Mutating an antibody against a ribbon-helix-helix protein

The target is a ribbon-helix-helix domain-containing protein from Pseudomonadota.

Target sequence: MHAPPPPPPQLQKRSLSLYGHRTSIALEAEFWQVLETMARAEQLALAAFIARLDRHRPPEQTLASLLRLTALRFALNQAPSAPV

Starting antibody Fv, heavy and light chains each numbered sequentially: VH: DVQLQESGPSLVKPSQTLSLTCSVTGDSVTNIEWSWIRKFPGNRLEYMGYVDNEGDTYYNPSLKSRISITRDTSKNQYYLDLNSVTTEDTATYYCANQARNYWGQGTLVTVSA VL: DIVLTQSPATLSVTPGNSVSLSCRASQSILRAVHWYQQKSHESPRLLIKFVFKRVSGIPSRFSGSGSGTDFTLSINSVETEDFGMYFCQQFNSLPLTFGGGTKLEIK

Predicted structure:
Amino acid sequence: MHAPPPPPPQLQKRSLSLYGHRTSIALEAEFWQVLETMARAEQLALAAFIARLDRHRPPEQTLASLLRLTALRFALNQAPSAPV
Amino acid sequence: DVQLQESGPSLVKPSQTLSLTCSVTGDSVTNIEWSWIRKFPGNRLEYMGYVDNEGDTYYNPSLKSRISITRDTSKNQYYLDLNSVTTEDTATYYCANQARNYWGQGTLVTVSA
Amino acid sequence: DIVLTQSPATLSVTPGNSVSLSCRASQSILRAVHWYQQKSHESPRLLIKFVFKRVSGIPSRFSGSGSGTDFTLSINSVETEDFGMYFCQQFNSLPLTFGGGTKLEIK
């Protein structure tokens, strides 16, 4: 007898001011938690932390992809792709 | 090339407000989060709170009703006000961004009648 | 609040020997841990970010390790300039908290 599977994770949408304009980003809660922890540990507001990561984003990569990979690499003990 | 310097009184009487200024050179108070930290006799460190790059603040709940952190972007300064002090507030006060290794030299504030 | 417990409170060492300083968190903190040195009459100095990332200018004899709740600062071949206080700080949750410190002193 097995417990039922957990419900699928839901996307959490946030509106952030990046470079003076509003950008809407949707990520699962687990990614937001890691990004918030990283921003706190760099002593930057979350929007400023994300803006600094976005500064070095390749044009072909979406911001959501950058942020998920940043969170994943942190969990795997890897450095961020660029300094913040 | 980033420098922080605390200034303010070294002696404050109980029940008064402790007010300190942090002067920042080499970076802008609007660029990153800026914190106040104090070190008590006996080497215990306490994180007091911050003002971030957007001017939003956080205060340690242990101090919330007594603490205020503000900034003046035209002077490139930020400030600590701690109300209703007691002798237990005697400490060395630092302005800092710990993650970037920015620290003032520290200023000892003694609270004594 | 997340409590960081540093041990031992005082560690006496002869220069040239190696030491390990412990920092234990009351709950898991996602490697959001930094290490600082503070010598007498000086401001704290950042040594290591995110458990094991040595900051530029810090000698390679300093290293960090650990995960979850147990973190260690190691100093290989301690030099006379290394004596002083060492603190860990967690950034996982507000309020940010420091450990009680370890005093490294000459034996």

Every structure and every effect on binding here is a model's prediction, not a measurement.

1. We begin with heavy p.Ser35Thr, heavy p.Asp52Asn and light p.Leu96Ala, which together are predicted to stabilize the complex. Heavy positions 35 and 52 only graze target Gln43 and Ala45, before and after. In CDR-L3, light Leu96 rests against target Arg40, and alanine gives up that contact. The contacts don't explain the gain, but all three mutations carry forward.

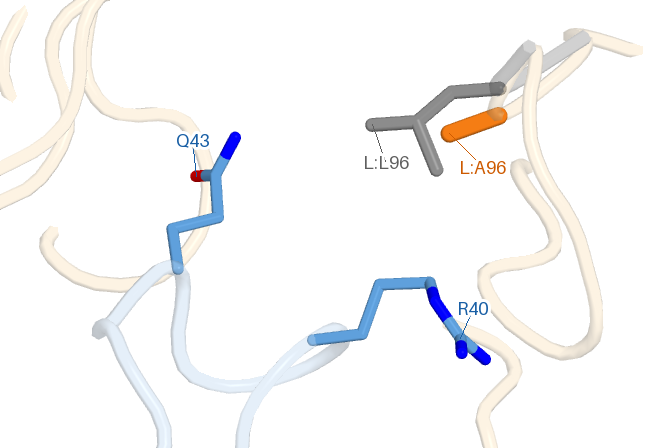
Light p.Leu96Ala near target Arg40 and Gln43, with the old side chain gray, the new one orange and target residues blue. Only one of the repeated predictions is pictured each time, with dashes for its possible hydrogen bonds; the text follows the consensus of the predictions, so the two can differ.

2. Heavy p.Glu54Ile with light p.Leu30Ile leaves predicted binding about level with the best design so far. Heavy position 54 lets go of target Ala45. In CDR-L1, light Leu30 touches target Val34, Thr37 and Phe74, while isoleucine keeps only Phe74. These contacts seem dispensable, and neither mutation is kept.

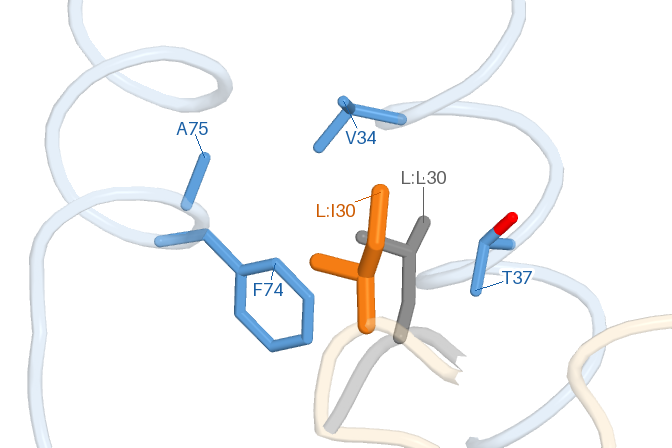
Light p.Leu30Ile with target Val34, Thr37, Phe74 and Ala75.

3. With heavy p.Glu33Asn and light p.Leu94Phe, the antibody is less likely to bind, by the model. In CDR-H1, heavy Asn33 preserves the backbone pairing with target Gln43 and adds a hydrogen bond there. But light Phe94 only skims target Arg40, where leucine fits snugly, and CDR-H2 loses its hold on target Ala45. Those losses may outweigh the new bond, so we drop the pair.

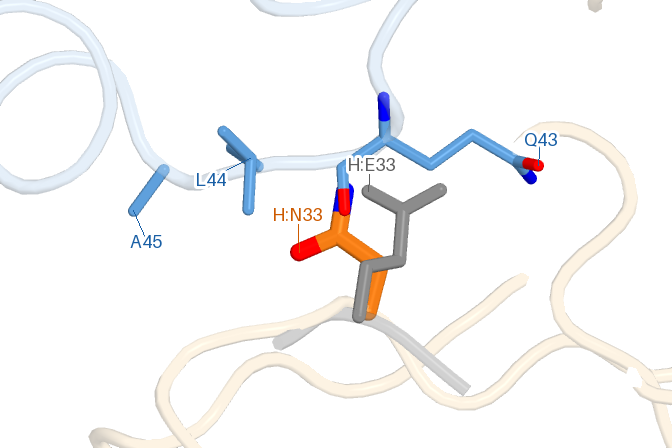
Heavy p.Glu33Asn with target Gln43, Leu44 and Ala45.

4. Next come heavy p.Ile32Ser and light p.His34Val, predicted to destabilize the complex sharply. Heavy Ile32 makes a hydrophobic contact with target Leu44 that small, polar serine does not keep. Light His34 hydrogen-bonds to the backbone of target Ala41, which a valine side chain cannot do. Either loss could be responsible, and both original residues stay.

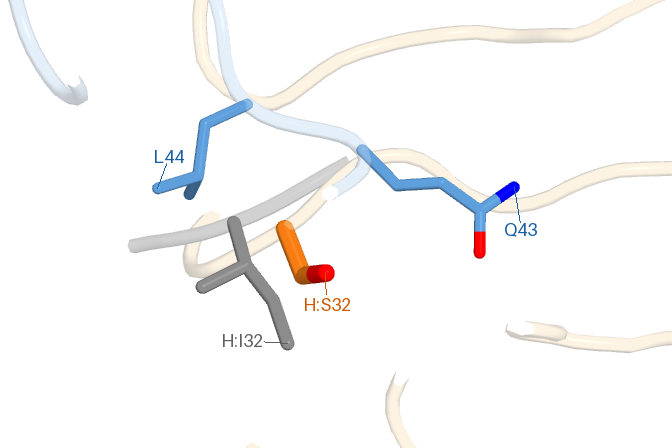
Heavy p.Ile32Ser with target Gln43 and Leu44.

5. The mutant carrying heavy p.Thr35Ser and heavy p.Ala99Lys is far less likely to bind, and the model cannot place it reliably. In CDR-H3, heavy Ala99 nestles against target Glu42 and Gln43, its backbone hydrogen-bonded to Gln43. Since serine at heavy position 35 simply restores the starting residue, the long, charged lysine is the likelier cause. We keep neither.

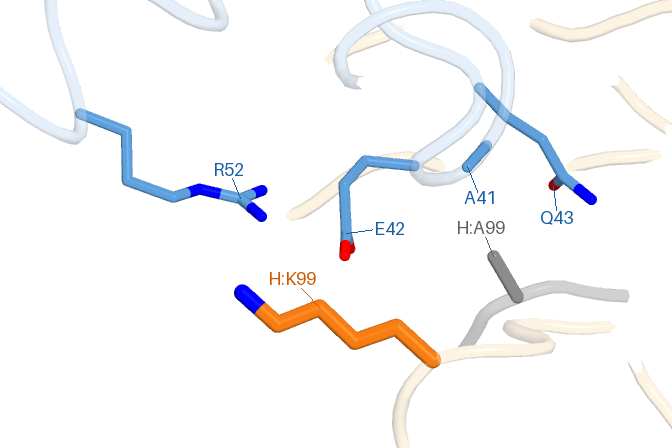
Heavy p.Ala99Lys with target Ala41, Glu42, Gln43 and Arg52.

6. For light p.Phe91Tyr and light p.Asn92Gln in CDR-L3, predicted binding hardly changes. Tyrosine preserves the ring's contacts with target Arg40, Ala41 and Gln43, and adds a hydrogen bond to Gln43. Both positions still bond to target Arg40 through their backbones, which may explain the tolerance. The best design so far stands.

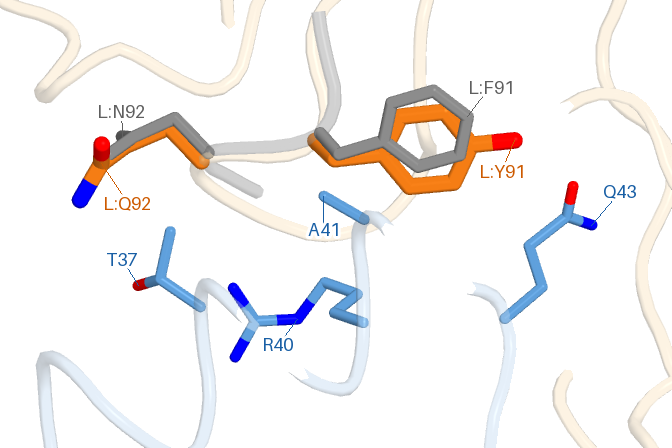
Light p.Phe91Tyr and p.Asn92Gln with target Thr37, Arg40, Ala41 and Gln43.

7. Heavy p.Asn31Leu plus light p.Phe50Leu is predicted to destabilize the complex. Heavy position 31 makes only glancing contact either way. In CDR-L2, light Phe50 spans target Ala41, Glu42 and Phe74, but leucine reaches only Phe74. The backbone pairing of heavy Glu33 with target Gln43 also disappears. The broad ring probably matters, though either mutation could shift the fit, and both are discarded.

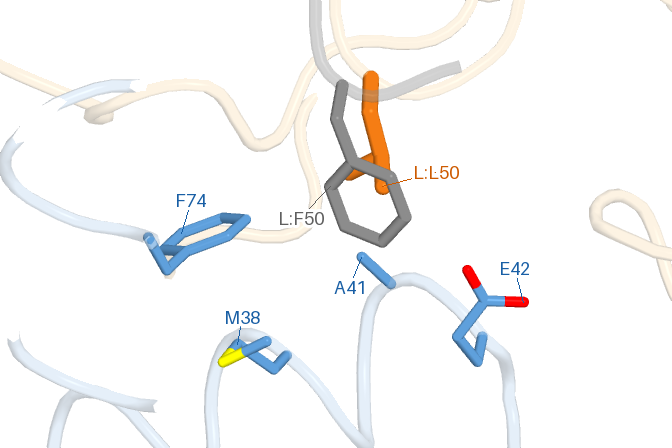
Light p.Phe50Leu with target Met38, Ala41, Glu42 and Phe74.

8. Combine heavy p.Ala99Ser with light p.Arg31Ile, and binding becomes much less likely, by the model. No trustworthy arrangement emerges, so we can read only the old contacts. Heavy Ala99 sits against target Glu42 and Gln43, while light Arg31 lies along target Phe74 and hydrogen-bonds to target Asn77. An added hydroxyl or a branched isoleucine might fit poorly, and we take neither forward.

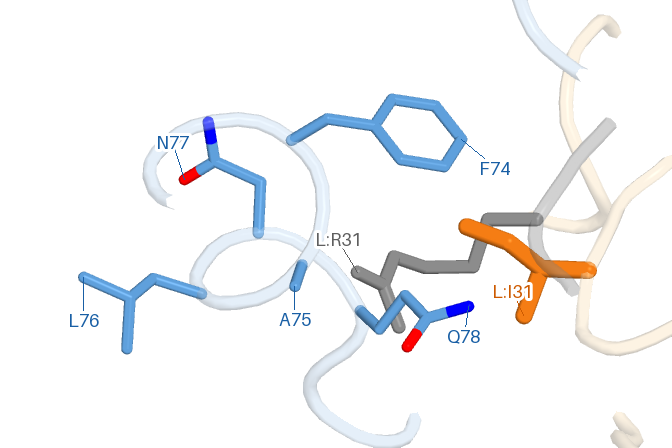
Light p.Arg31Ile with target Phe74, Asn77 and Gln78.

9. Light p.Arg31Met, p.Phe52Leu and p.Lys53Phe together have no clear effect on predicted stability. Light Met31 still contacts target Phe74 and Asn77, without arginine's hydrogen bond. Light position 52 trades target Asn77 for Ala79, and light Phe53 finds target Ser81 and Pro83, where lysine has no lasting partner. The new contacts bring no net benefit, and the mutations are set aside.

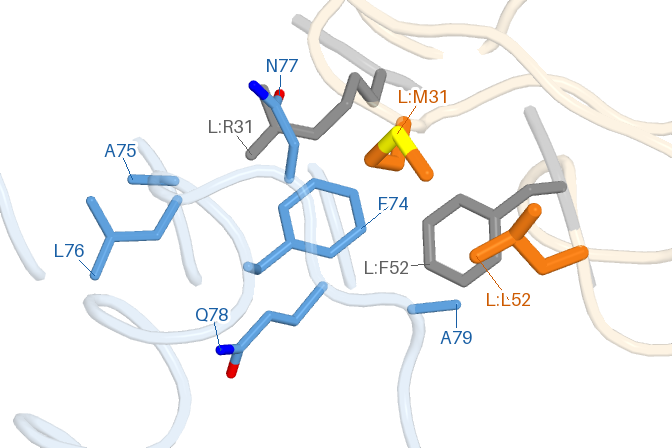
Light p.Arg31Met and p.Phe52Leu with target Phe74, Asn77 and Ala79.

10. Now take light p.Arg31Leu and light p.Asn92Ser: this mutant is more likely to bind, by the model. Leucine gives up the hydrogen bond to target Asn77 but covers target Phe74, Asn77 and Gln78. Light Ser92 retains the backbone bond to target Arg40, and light Phe50 and Lys53 now engage target Pro80. A closer fit to this loop may explain the gain, though we cannot credit either mutation alone. This becomes the best design so far.

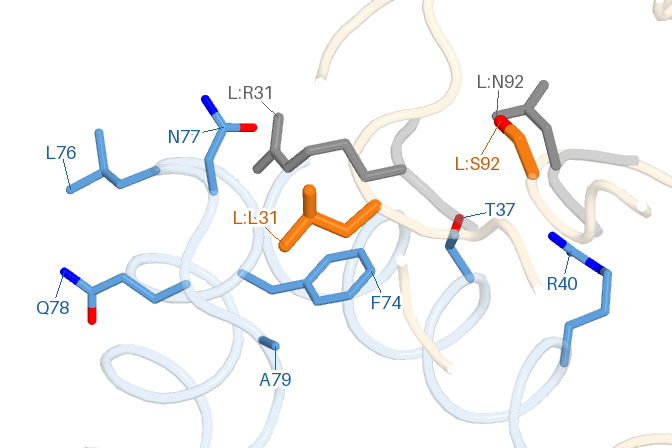
Light p.Arg31Leu and p.Asn92Ser with target Arg40, Phe74, Asn77 and Gln78.

11. Heavy p.Asn31Tyr, heavy p.Asn97Gln and light p.Phe91Asp are predicted to destabilize the complex severely, leaving its geometry uncertain. Beforehand, the backbone of heavy Asn31 bonds to target Arg52, heavy Asn97 touches target Gln43, and light Phe91 covers target Arg40, Ala41 and Gln43. Replacing that ring with a small charged group is a plausible cause, among others. None is retained.

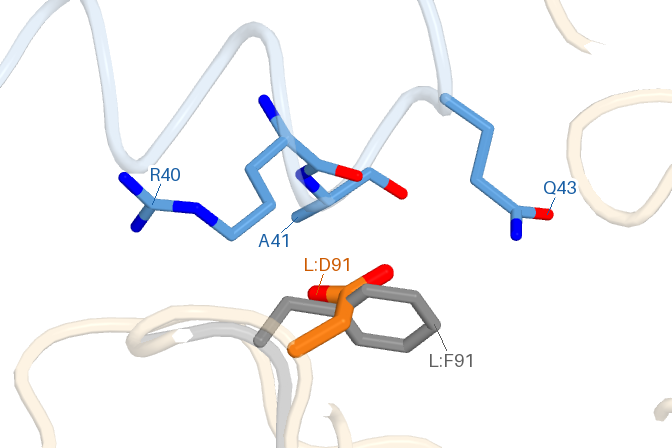
Light p.Phe91Asp, laid onto the earlier design's pose, with target Arg40, Ala41 and Gln43.

12. The model finds heavy p.Asn97Phe with heavy p.Arg100Glu less likely to bind. Heavy position 97 still touches target Gln43. Heavy Arg100, despite sitting near the positive target Arg52, hydrogen-bonds to the backbones of target Glu42 and Val84. Glutamate loses those bonds and lands near the negative target Glu42, apparently exchanging one repulsion for another. We leave both mutations behind.

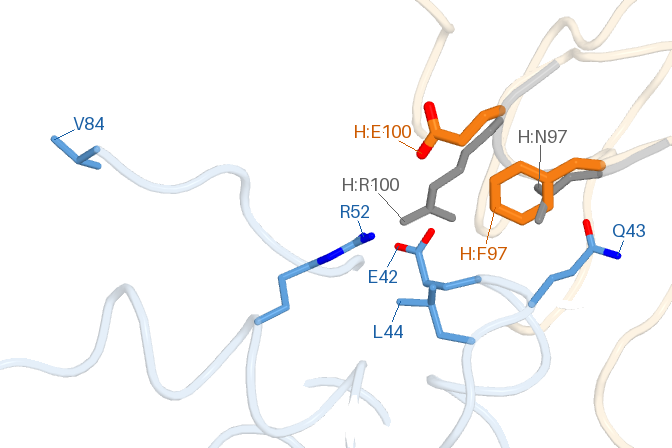
Heavy p.Arg100Glu and p.Asn97Phe with target Glu42, Gln43, Arg52 and Val84.

13. From heavy p.Ala99Leu and light p.Phe91Leu comes a large predicted destabilization, with no dependable binding geometry. Both original residues touch target Gln43. One mutation adds bulk and the other removes a flat ring, so staying hydrophobic seems insufficient here. The pair is rejected.

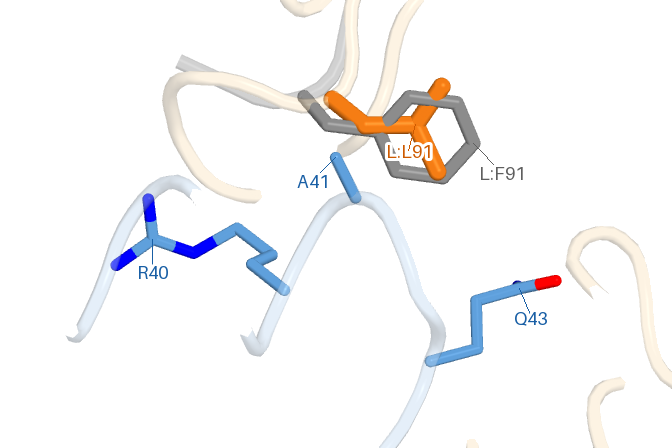
Light p.Phe91Leu, laid onto the earlier design's pose, with target Arg40, Ala41 and Gln43.

14. Heavy p.Ala99Tyr, light p.Phe50Ile and light p.Phe52Ile make binding far less likely, by the model. Heavy Tyr99 keeps alanine's contacts. Light Ile50, however, abandons target Ala41, Glu42 and Pro80 and only brushes Phe74, while light position 52 loses its already faint contacts. The salt bridge from light Lys49 to target Glu42 also breaks. The damage appears to center on CDR-L2, though tyrosine could contribute, and nothing carries forward.

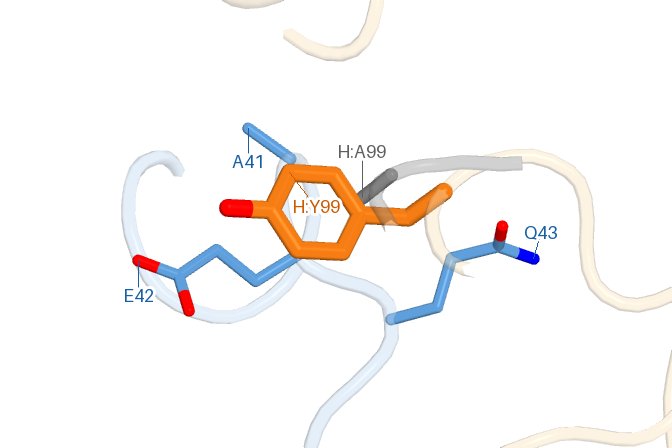
Heavy p.Ala99Tyr with target Ala41, Glu42 and Gln43.

15. Light p.Ala32Tyr with light p.Lys53Arg is predicted to destabilize the complex greatly. Tyrosine presses against target Thr37, Met38 and Phe74, where alanine makes only slight contact. Arginine swaps lysine's bond to the backbone of target Pro80 for a salt bridge with target Glu42. Meanwhile, light Phe91 loses its backbone bond to target Arg40. The added bulk may displace the light chain, and we keep neither mutation.

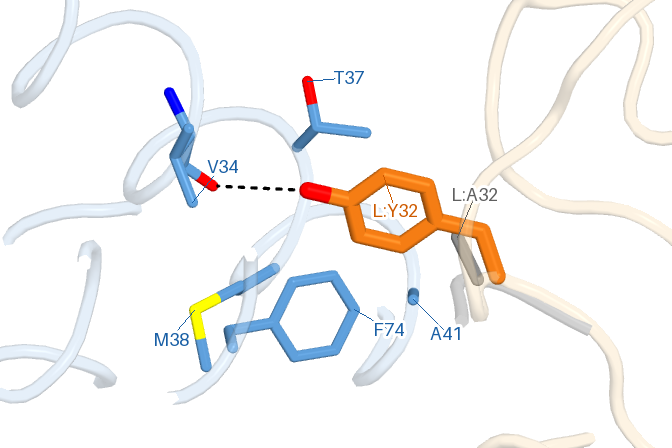
Light p.Ala32Tyr with target Thr37, Met38 and Phe74.

The best design overall is mutant 10, carrying heavy p.Ser35Thr and p.Asp52Asn, and light p.Arg31Leu, p.Asn92Ser and p.Leu96Ala. Its interface is confidently modelled, and it is more likely to bind than the starting antibody.

Final sequence: VH: DVQLQESGPSLVKPSQTLSLTCSVTGDSVTNIEWTWIRKFPGNRLEYMGYVNNEGDTYYNPSLKSRISITRDTSKNQYYLDLNSVTTEDTATYYCANQARNYWGQGTLVTVSA VL: DIVLTQSPATLSVTPGNSVSLSCRASQSILLAVHWYQQKSHESPRLLIKFVFKRVSGIPSRFSGSGSGTDFTLSINSVETEDFGMYFCQQFSSLPATFGGGTKLEIK

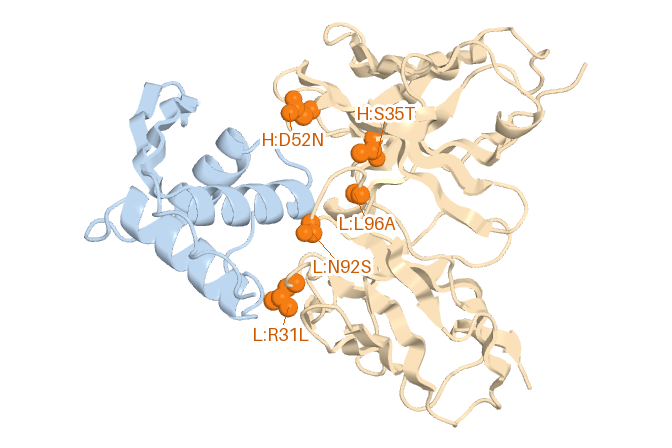
The final complex, with the target pale blue, the antibody pale orange and side chains that differ from the start as orange spheres.

So what does this target want? The predictions favor a close grip on target Arg40 through Ala45, with Gln43 at the center, held by backbone hydrogen bonds from heavy Glu33, Gln98 and Ala99. Around it, they favor hydrophobic heavy Ile32 against target Leu44, hydrogen-bond donors at light His34 and heavy Arg100, and positive light Lys49 opposite target Glu42. Aromatic rings suit light positions 50 and 91. At the second patch, target Phe74 through Pro80, leucine at light position 31 does well, while light position 92 accepts several polar side chains.

The predictions argue against removing those rings, putting a negative charge at heavy position 100, or adding bulk at light position 32. Every mutant that replaces heavy Ala99 also fares far worse. Because mutations always come in groups here, each preference is an inference, and extra contacts alone do not ensure better predicted binding.